Antibody Fv variants against a DUF1501 domain-containing protein

The target is a DUF1501 domain-containing protein from Actinomycetota.

Target sequence: MELRFTNELIEWRGPAPFYFIQTPADITEEIKVIAAAKTYGWGVLHTNVTINTTQWKTALIPKDGAYLVPIKNAIRLPQKLELGQRVDVRLSFDL

Starting Fv, numbered sequentially along each chain (H: heavy, L: light): VH: QVQLVQSGAEVKKPGASVKVSCKAFGYTFTDYPIHWVRQAPGQGLEWVGWIAPEYGLTNYAQKFQGRVTMTRDTSISTAYMELSRLRSDDTAVYYCARGPTGEDNIVIWGQGTMVTVSS VL: DIQMTQSPSSVSASVGDRVTIACRASESIRSNLNWYQQRPGKAPQLLIYAASNLASGVPSRFSGSGSGTDFTLTINSLQPEDFATYYCQQTTGDPYTFGGGTKLEIK

Predicted structure:
């Protein structure tokens, strides 16, 4: 199963900055259905993320009624992804 | 082998703060959220909040907003819950729990930490 | 917040009995419901996730059913180790509220 969306790269500042892309409402609702079956609803859900030609596995972090897709520097920097840039994201789940 | 080990029992006076620790073993600490759930003596379970350890992202139940702080130290695979301005009705066993990852459909609970608030 | 109401608050039963525990949500939670077993002095343990799926290692005498607002945990052929307190939990979103519990005691 694959979900696709576009959203902007955002920053969350704890003791250090972290970068995320937030899921839109329609994508969030579809992920909630998957999560209910795979995470007991209150755990994180792992997914395969594709941006351009780069694919990696990460956890979707539930926050503020949506999910955050973490974008590590190992992914962000080689692709020159910048804050506020709109990024096409594909999420793939093994059902 | 996967386990969560919590700090020992605490006795506090009203108005004080308590900080409970939860050390993770046998898995990659940063891959899983840690939830905190409490249980007053003879009562049911109450969800307090969670932390995503890799990023330090937190969500708290509204009841605890402004009084609870959840943190972690990823170098020692340890999560913390601090509850301030304690009241007698904060007397409870405080559990940490790790949720599943989709490949591991198990919820792992710590042994619990009794916090007693009495004058 | 979504309120979870369990009934009965306690039940007394014998080994071999069939026991049914109900849980009602204040609004639809689809199938986002977990059941937990808690033995005295122990942390809770997951029994059922997503309303009807048995967690790893849980005996087949346990079953869950329901969707929307009304859910049931059934224990067929009760065993001595099943005398415990049972909690439902909604998992639609935080706060992940629990039911008040059902204490299952030996008759």
């Amino acid at each position: 199963m694959e979900l696709r969306f576009t959203n902007e790269l955002i920053e969350w500042r704890g003791p250090a900055p972290f970068y995320f892309i937030q899921t839109p409402a329609d994508i969030t609702e579809e992920i909630k259905v998957i999560a209910a079956a795979k995470t007991y609803g209150w755990g994180v859900l792992h997914t395969n993320v594709t941006i351009n030609t780069t694919q990696w596995k990460t956890a979707l972090i539930p926050k503020d009624g949506a999910y955050l897709v973490p974008i590590k520097n190992a992914i962000r920097l080689p692709q020159k992804l910048e804050l506020g840039q709109r990024v096409d994201v594909r999420l793939s789940f093994d059902l | 082998q996967v386990q969560l080990v919590q700090s020992g029992a605490e006795v506090k006076k009203p108005g004080a703060s308590v900080k409970v620790s939860c050390k993770a073993f046998g898995y990659t600490f940063t891959d899983y959220p840690i939830h905190w759930v409490r249980q007053a003596p003879g009562q049911g379970l109450e969800w307090v909040g969670w932390i995503a350890p890799e990023y330090g992202l937190t969500n708290y139940a509204q009841k605890f907003q402004g009084r609870v702080t959840m943190t972690r130290d990823t170098s020692i695979s340890t999560a913390y819950m601090e509850l301030s301005r304690l009241r007698s009705d904060d007397t409870a066993v405080y559990y940490c729990a790790r949720g599943p990852t989709g490949e591991d459909n198990i919820v792992i609970w710590g042994q619990g930490t009794m916090v007693t608030v009495s004058s | 917040d979504i309120q979870m109401t369990q009934s009965p608050s306690s039940v007394s039963a014998s080994v071999g009995d069939r026991v049914t525990i109900a849980c009602r949500a204040s609004e639809s939670i689809r199938s986002n419901l977990n059941w937990y077993q808690q033995r005295p002095g122990k942390a809770p343990q997951l029994l059922i996730y997503a309303a009807s799926n048995l967690a790893s290692g849980v005996p087949s005498r346990f079953s869950g059913s329901g969707s929307g607002t009304d859910f049931t945990l059934t224990i067929n052929s009760l065993q001595p180790e099943d005398f415990a307190t049972y909690y439902c939990q909604q998992t639609t979103g935080d706060p992940y509220t629990f039911g008040g519990g059902t204490k299952l005691e030996i008759k």

All structures and outcomes here are computed predictions, and none has been checked by experiment.

1. The first design is H:Y55L+L:R30L. H:Y55, in CDR-H2, rests on a hydrophobic patch formed by target F18, F20, I61 and P70, while L:R30, in CDR-L1, forms a salt bridge with target E29. The pair is predicted to bind worse, so the starting Fv remains the current lead. The complex is too uncertain to read new contacts from. Leucine could cover less of the patch and cannot replace arginine's charge, so either substitution may be responsible.

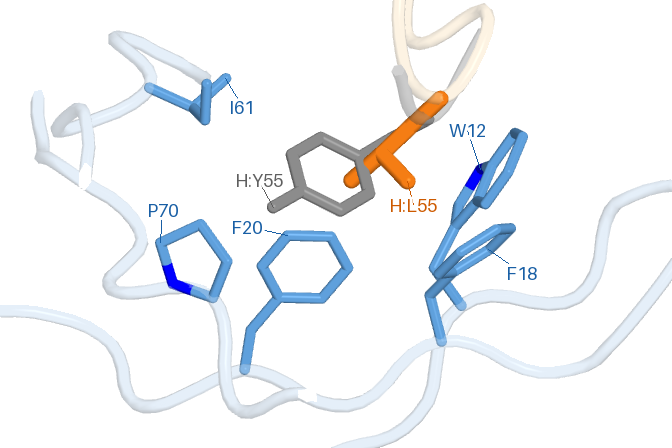
H:Y55L beside target W12, F18, F20, I61 and P70, with the old side chain in gray, the new one in orange and target residues in blue. These views use one predicted model apiece and draw its polar contacts as dashes; the text counts only contacts that most of the models share.

2. H:W50E+L:Y96G replaces two aromatics: H:W50 of CDR-H2, lying against target I61 and P62, and L:Y96 of CDR-L3, against target W42. Predicted binding is about the same, and neither substitution is kept. The glutamate only grazes target P62, and the glycine has no consistent partner. The contacts do not explain why losing this packing costs so little.

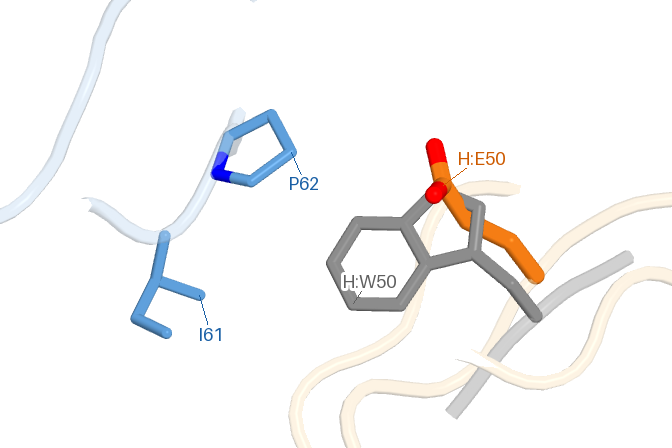
H:W50E with target I61 and P62.

3. H:H35F alters a CDR-H1 histidine that sits against target W42 and hydrogen bonds to its backbone. By the model, this design is less likely to bind, and it is dropped. No reliable binding geometry emerges. Phenylalanine offers a ring without the polar nitrogens, so the missing hydrogen bond is a plausible cause, as is the extra bulk.

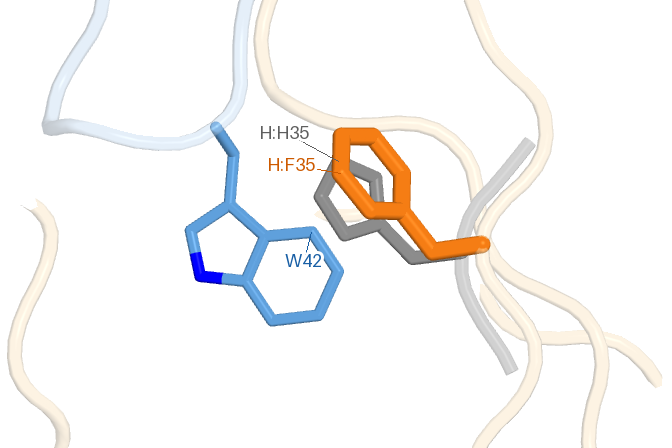
H:H35F with target W42.

4. In H:P100T+L:T91G, the CDR-H3 proline being replaced contacts target T39 and Y40, and the CDR-L3 threonine contacts target Y40 and G41. The result is a predicted gain, and this becomes the current lead. H:T100 lies against target T39, hydrogen bonds to the backbone of T39 and G43, and pairs its own backbone with that of W42 and V44. L:G91 just brushes target G41. Elsewhere, H:E103 gains a salt bridge to target K57, and H:N105 a hydrogen bond to the target K38 backbone. The new polar contacts may help, or glycine may give the target loop room to settle; the design cannot separate these.

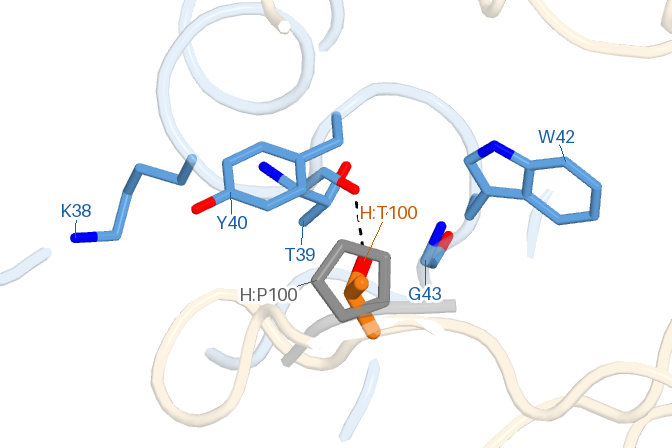
H:P100T among target K38, T39, Y40, W42 and G43.

5. H:Y55I changes only the tyrosine covering target F18, F20, I61 and P70. The predicted loss is large, and the tyrosine stays. The model cannot place this Fv with confidence. A short, branched side chain probably cannot span the patch as a broad ring does, which would also fit the leucine in design 1.

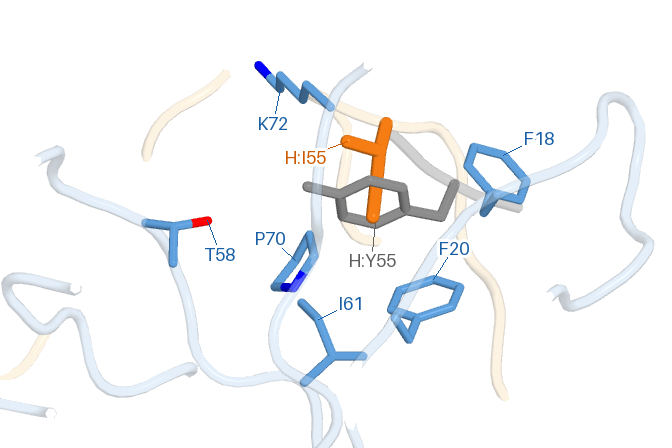
H:Y55I with target F18, F20, T58, I61, P70 and K72.

6. Next is H:P33L, at a CDR-H1 proline touching target G43 and V44. It is predicted to bind better and is carried forward. Leucine keeps those contacts and reaches target P62 as well, likely filling nonpolar space that proline leaves open. Its surroundings adjust: H:W50 gains packing on target I61 as H:A52 loses it, H:T100 meets target Y40, and H:E103 hydrogen bonds to target H46. Hydrogen bonds from H:N59 to target P62 and from H:T100 to target W42 disappear.

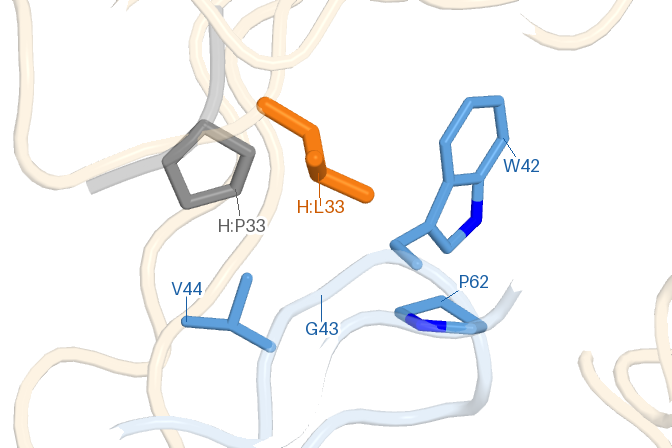
H:P33L near target W42, G43, V44 and P62.

7. H:T100Y+L:T92W introduces two large aromatics. H:T100 touches target T39 and Y40 and hydrogen bonds to the backbone at T39 and V44, while L:T92, in CDR-L3, scarcely reaches target K32. The model makes this design much less likely to bind, so the current lead stands. H:Y100 lies against target K38, T39 and Y40 but lacks the hydrogen bond to T39, and L:W92 leans on target K32 and V33. H:E103 loses target H46, and H:L33 loses target G43. Added bulk may displace neighboring loops, though either ring could be the cause.

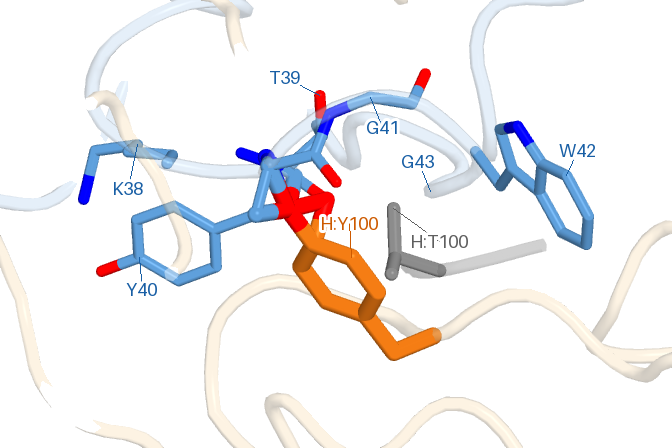
H:T100Y alongside target residues K38 through G43.

8. L:S31L replaces a CDR-L1 serine with no persistent target contact. The prediction is essentially unchanged, and serine is retained. Leucine makes only glancing contact with target A36, probably burying too little surface to matter.

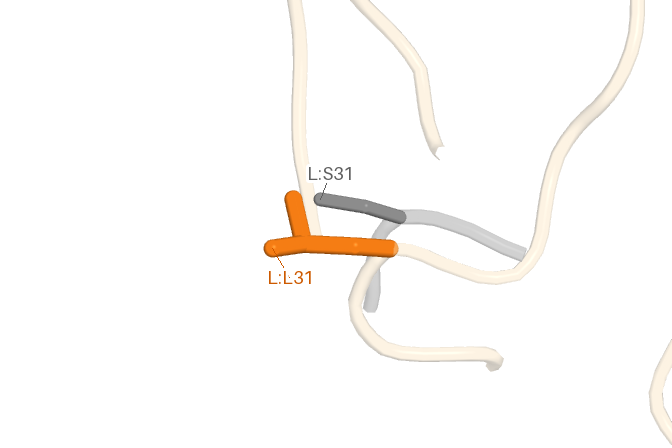
L:S31L, with no target residue near enough to be drawn.

9. H:L57S+L:D94H changes a CDR-H2 leucine nestled against target W12, F20 and I61, and a CDR-L3 aspartate that hydrogen bonds to the target G65 backbone. The design is predicted to bind far worse and is discarded. There is no dependable structure to inspect. A small, polar serine would be a poor cover for that hydrophobic surface, but losing the aspartate may also contribute.

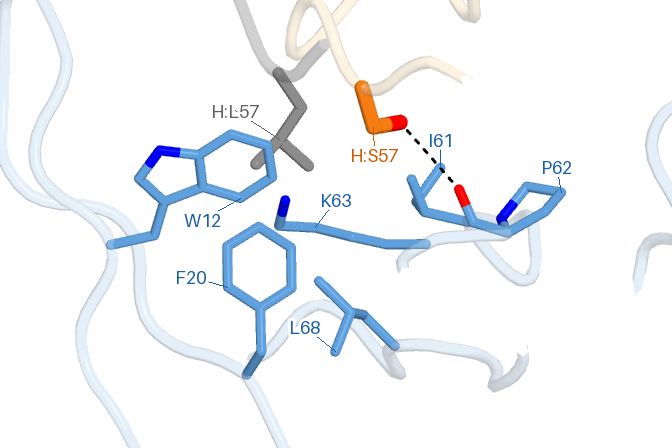
H:L57S with target W12, F20, I61, P62, K63 and L68.

10. H:G102S adds a side chain to a CDR-H3 glycine that only skims target K38, T39 and V44. By the model it is more likely to bind, and it becomes the current lead. Serine fits against target K38 and L45, pairs backbone to backbone with V44, and hydrogen bonds to the backbone and side chain of target H46. H:E103 gives up its own hydrogen bond to that histidine, while H:V107 gains contact with target Y40. Serine seems small enough to sit along this strand while satisfying its polar groups.

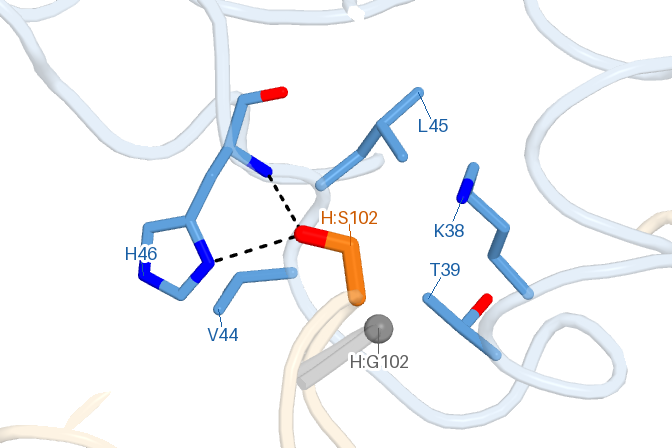
H:G102S beside target K38, T39, V44, L45 and H46.

11. H:S102H enlarges that same serine, with its contacts to target K38, V44, L45 and H46. A large predicted loss follows, so serine stays. Histidine touches target K38, L45 and H46 and still bonds to the H46 backbone, but the V44 pairing and the bond to the H46 side chain are gone. H:E103 also loses its packing on target H46. The ring likely holds CDR-H3 too far out for close hydrogen bonding.

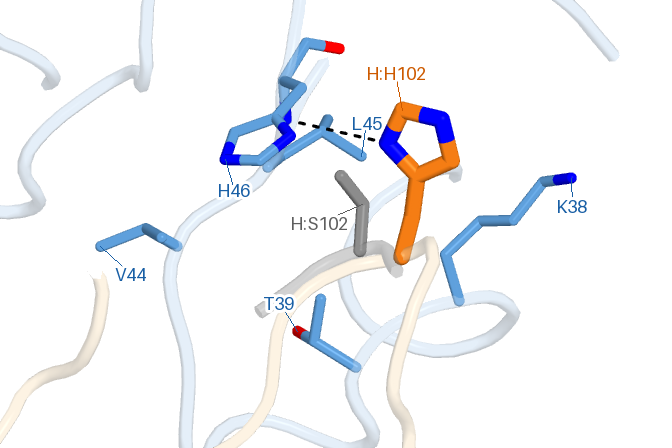
H:S102H with target K38, T39, V44, L45 and H46.

12. H:E103T+H:N105I lies further along CDR-H3. H:E103 rests on target H46 and forms the salt bridge with K57, while H:N105 contacts target Y40 and hydrogen bonds to it through its own backbone. This design is predicted to bind worse and is not kept. H:I105 preserves those contacts, whereas H:T103 touches target L95 instead of its former partners. H:L57 also loses target I61, and H:S102 loses target K38. The broken salt bridge is the natural suspect, although it is not tested alone.

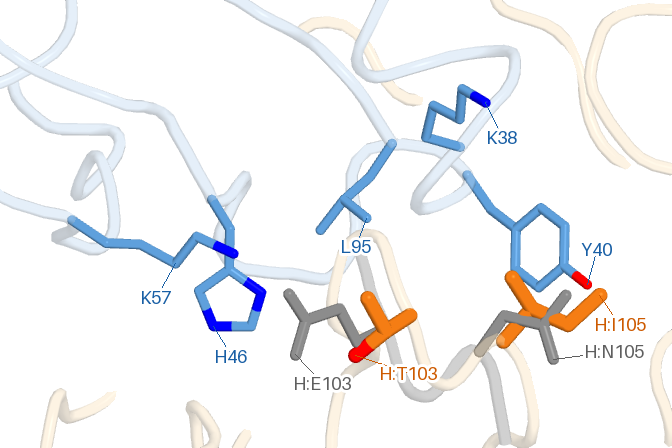
H:E103T+H:N105I with target K38, Y40, H46, K57 and L95.

13. H:G99Q replaces a CDR-H3 glycine in marginal contact with target W42. Binding is much less likely, by the model, and the current lead is unchanged. Glutamine does pack against the tryptophan, but H:L33 and H:T100 lose contacts with target G43, and H:S102 loses target L45. The side chain probably takes up space the target loop needs in order to seat.

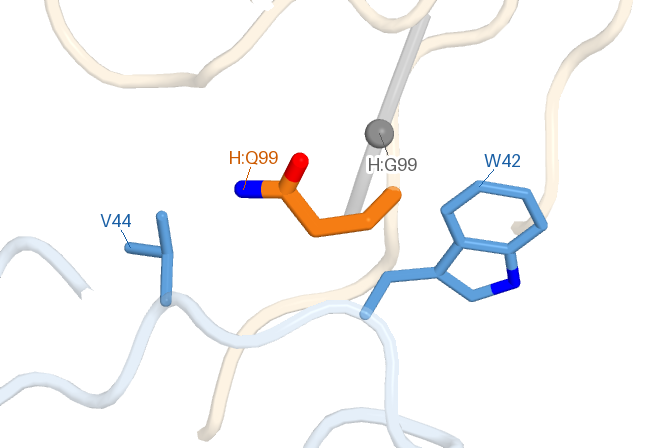
H:G99Q near target W42 and V44.

14. L:T92L swaps the threonine at the edge of target K32 for leucine. Predicted binding stays level, and the substitution is not carried forward. Leucine's contact with that lysine is equally faint, suggesting that hydrophobicity alone adds little here.

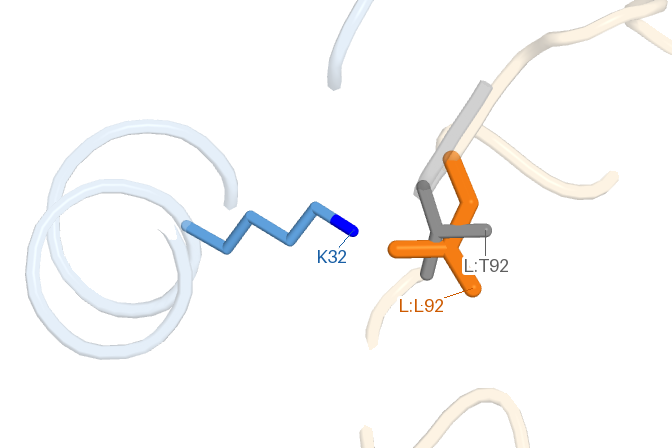
L:T92L with target K32.

15. H:S102G+L:Y49H removes the serine that engages target K38, V44, L45 and H46, and changes a framework tyrosine lying against target Y40. The outcome is a predicted loss, and the current lead holds. H:G102 returns to weak contacts, while L:H49 still packs against target Y40 and adds a hydrogen bond to it. H:E103 regains its bond to target H46, and H:V107 loses target Y40. Since this undoes design 10, the missing serine probably accounts for at least part of the loss; the effect of L:Y49H is unresolved.

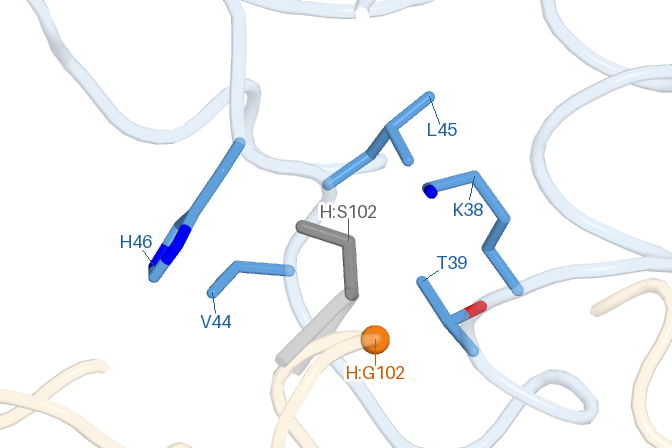
H:S102G among target K38, T39, V44, L45 and H46.

16. H:T100P+L:T92Y restores the starting proline and puts tyrosine in CDR-L3. H:T100 contacts target T39 and Y40 and hydrogen bonds to the backbone at T39, G43 and V44, while L:T92 hardly meets target K32. The design is predicted to bind far better and takes over as the current lead. H:P100 fits against target T39, Y40, W42 and G43 and keeps the V44 backbone pairing. L:Y92 lies against target E29 and K32, hydrogen bonding to E29 and, through its backbone, to K32. H:N105 adds a hydrogen bond to target Y40 and L:A50 reaches target A37, though H:L33, H:W50 and H:W109 lose some packing. A ring with a polar tip may suit this charged helix better than leucine or tryptophan. Neither substitution can take sole credit, but the result cautions against attributing design 4 to its threonine.

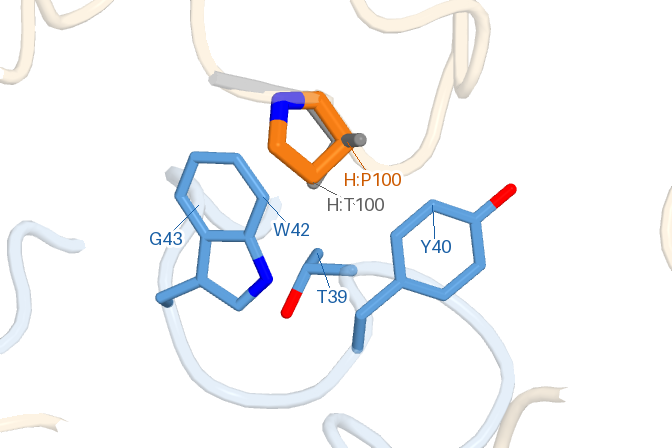
H:T100P beside target T39, Y40, W42 and G43.

17. H:Y55F+L:Q89W removes the hydroxyl from the tyrosine on target F18, F20, I61 and P70, and enlarges a CDR-L3 glutamine that now only brushes target W42. The model rates it less likely to bind, and it is set aside. H:F55 keeps the patch and adds a hydrogen bond from its backbone to target W12, while L:W89 presses on target G41 and W42. Among other shifts, H:N105 loses its backbone bond to target Y40, and L:A50 loses target A37. Crowding by the new tryptophan is plausible, but a role for the missing hydroxyl cannot be excluded.

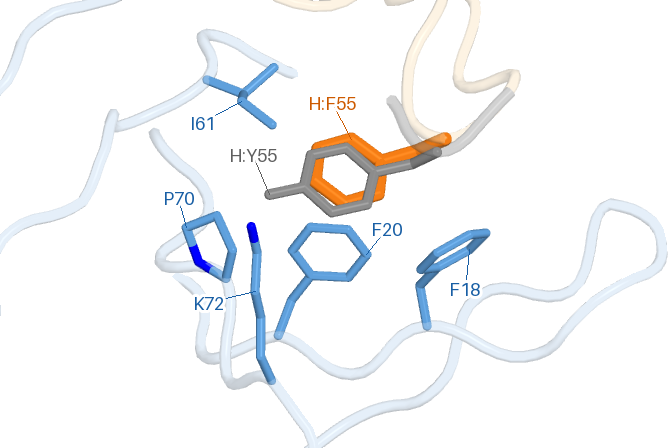
H:Y55F with target F18, F20, I61, P70 and K72.

The best overall is design 16, which differs from the start by H:P33L+H:G102S+L:T91G+L:T92Y. It is predicted to bind far better than the starting Fv, and its interface is modelled with confidence.

Final sequence: VH: QVQLVQSGAEVKKPGASVKVSCKAFGYTFTDYLIHWVRQAPGQGLEWVGWIAPEYGLTNYAQKFQGRVTMTRDTSISTAYMELSRLRSDDTAVYYCARGPTSEDNIVIWGQGTMVTVSS VL: DIQMTQSPSSVSASVGDRVTIACRASESIRSNLNWYQQRPGKAPQLLIYAASNLASGVPSRFSGSGSGTDFTLTINSLQPEDFATYYCQQGYGDPYTFGGGTKLEIK

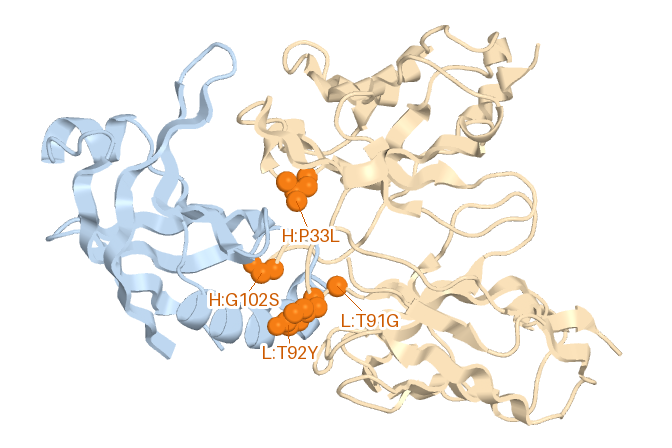
The whole final complex, with the target in pale blue, the Fv in pale orange and side chains that differ from the start as orange spheres.

The predictions favor a binder that encloses the target's Y40 to V44 loop without crowding it. Target W42 is held by H:H35, H:P100, H:V107, L:Y36 and L:Y96, and target Y40 by H:N105, L:N34, L:L46 and L:Y49, among others. Around this loop they favor a hydrogen-bonding histidine at H:35, leucine at H:33 and glycine at H:99. The better designs also have compact proline or threonine at H:100 and glycine at L:91, though neither position is tested alone. Along the adjoining strand, the preference is for a small, polar serine at H:102, and probably an acid at H:103 facing target K57.

On the flanks, the predictions favor an aromatic at H:55 over the target's F18 and F20 patch. With support only from paired substitutions, they also favor a hydrophobic residue at H:57, and arginine at L:30 and tyrosine at L:92 facing target E29. Positions H:50, L:96 and L:31 appear more tolerant. The model argues against aliphatic replacements at H:55, phenylalanine at H:35, and bulky residues at H:99 or H:102, and possibly at H:100 or L:89, where extra packing comes at the expense of existing hydrogen bonds.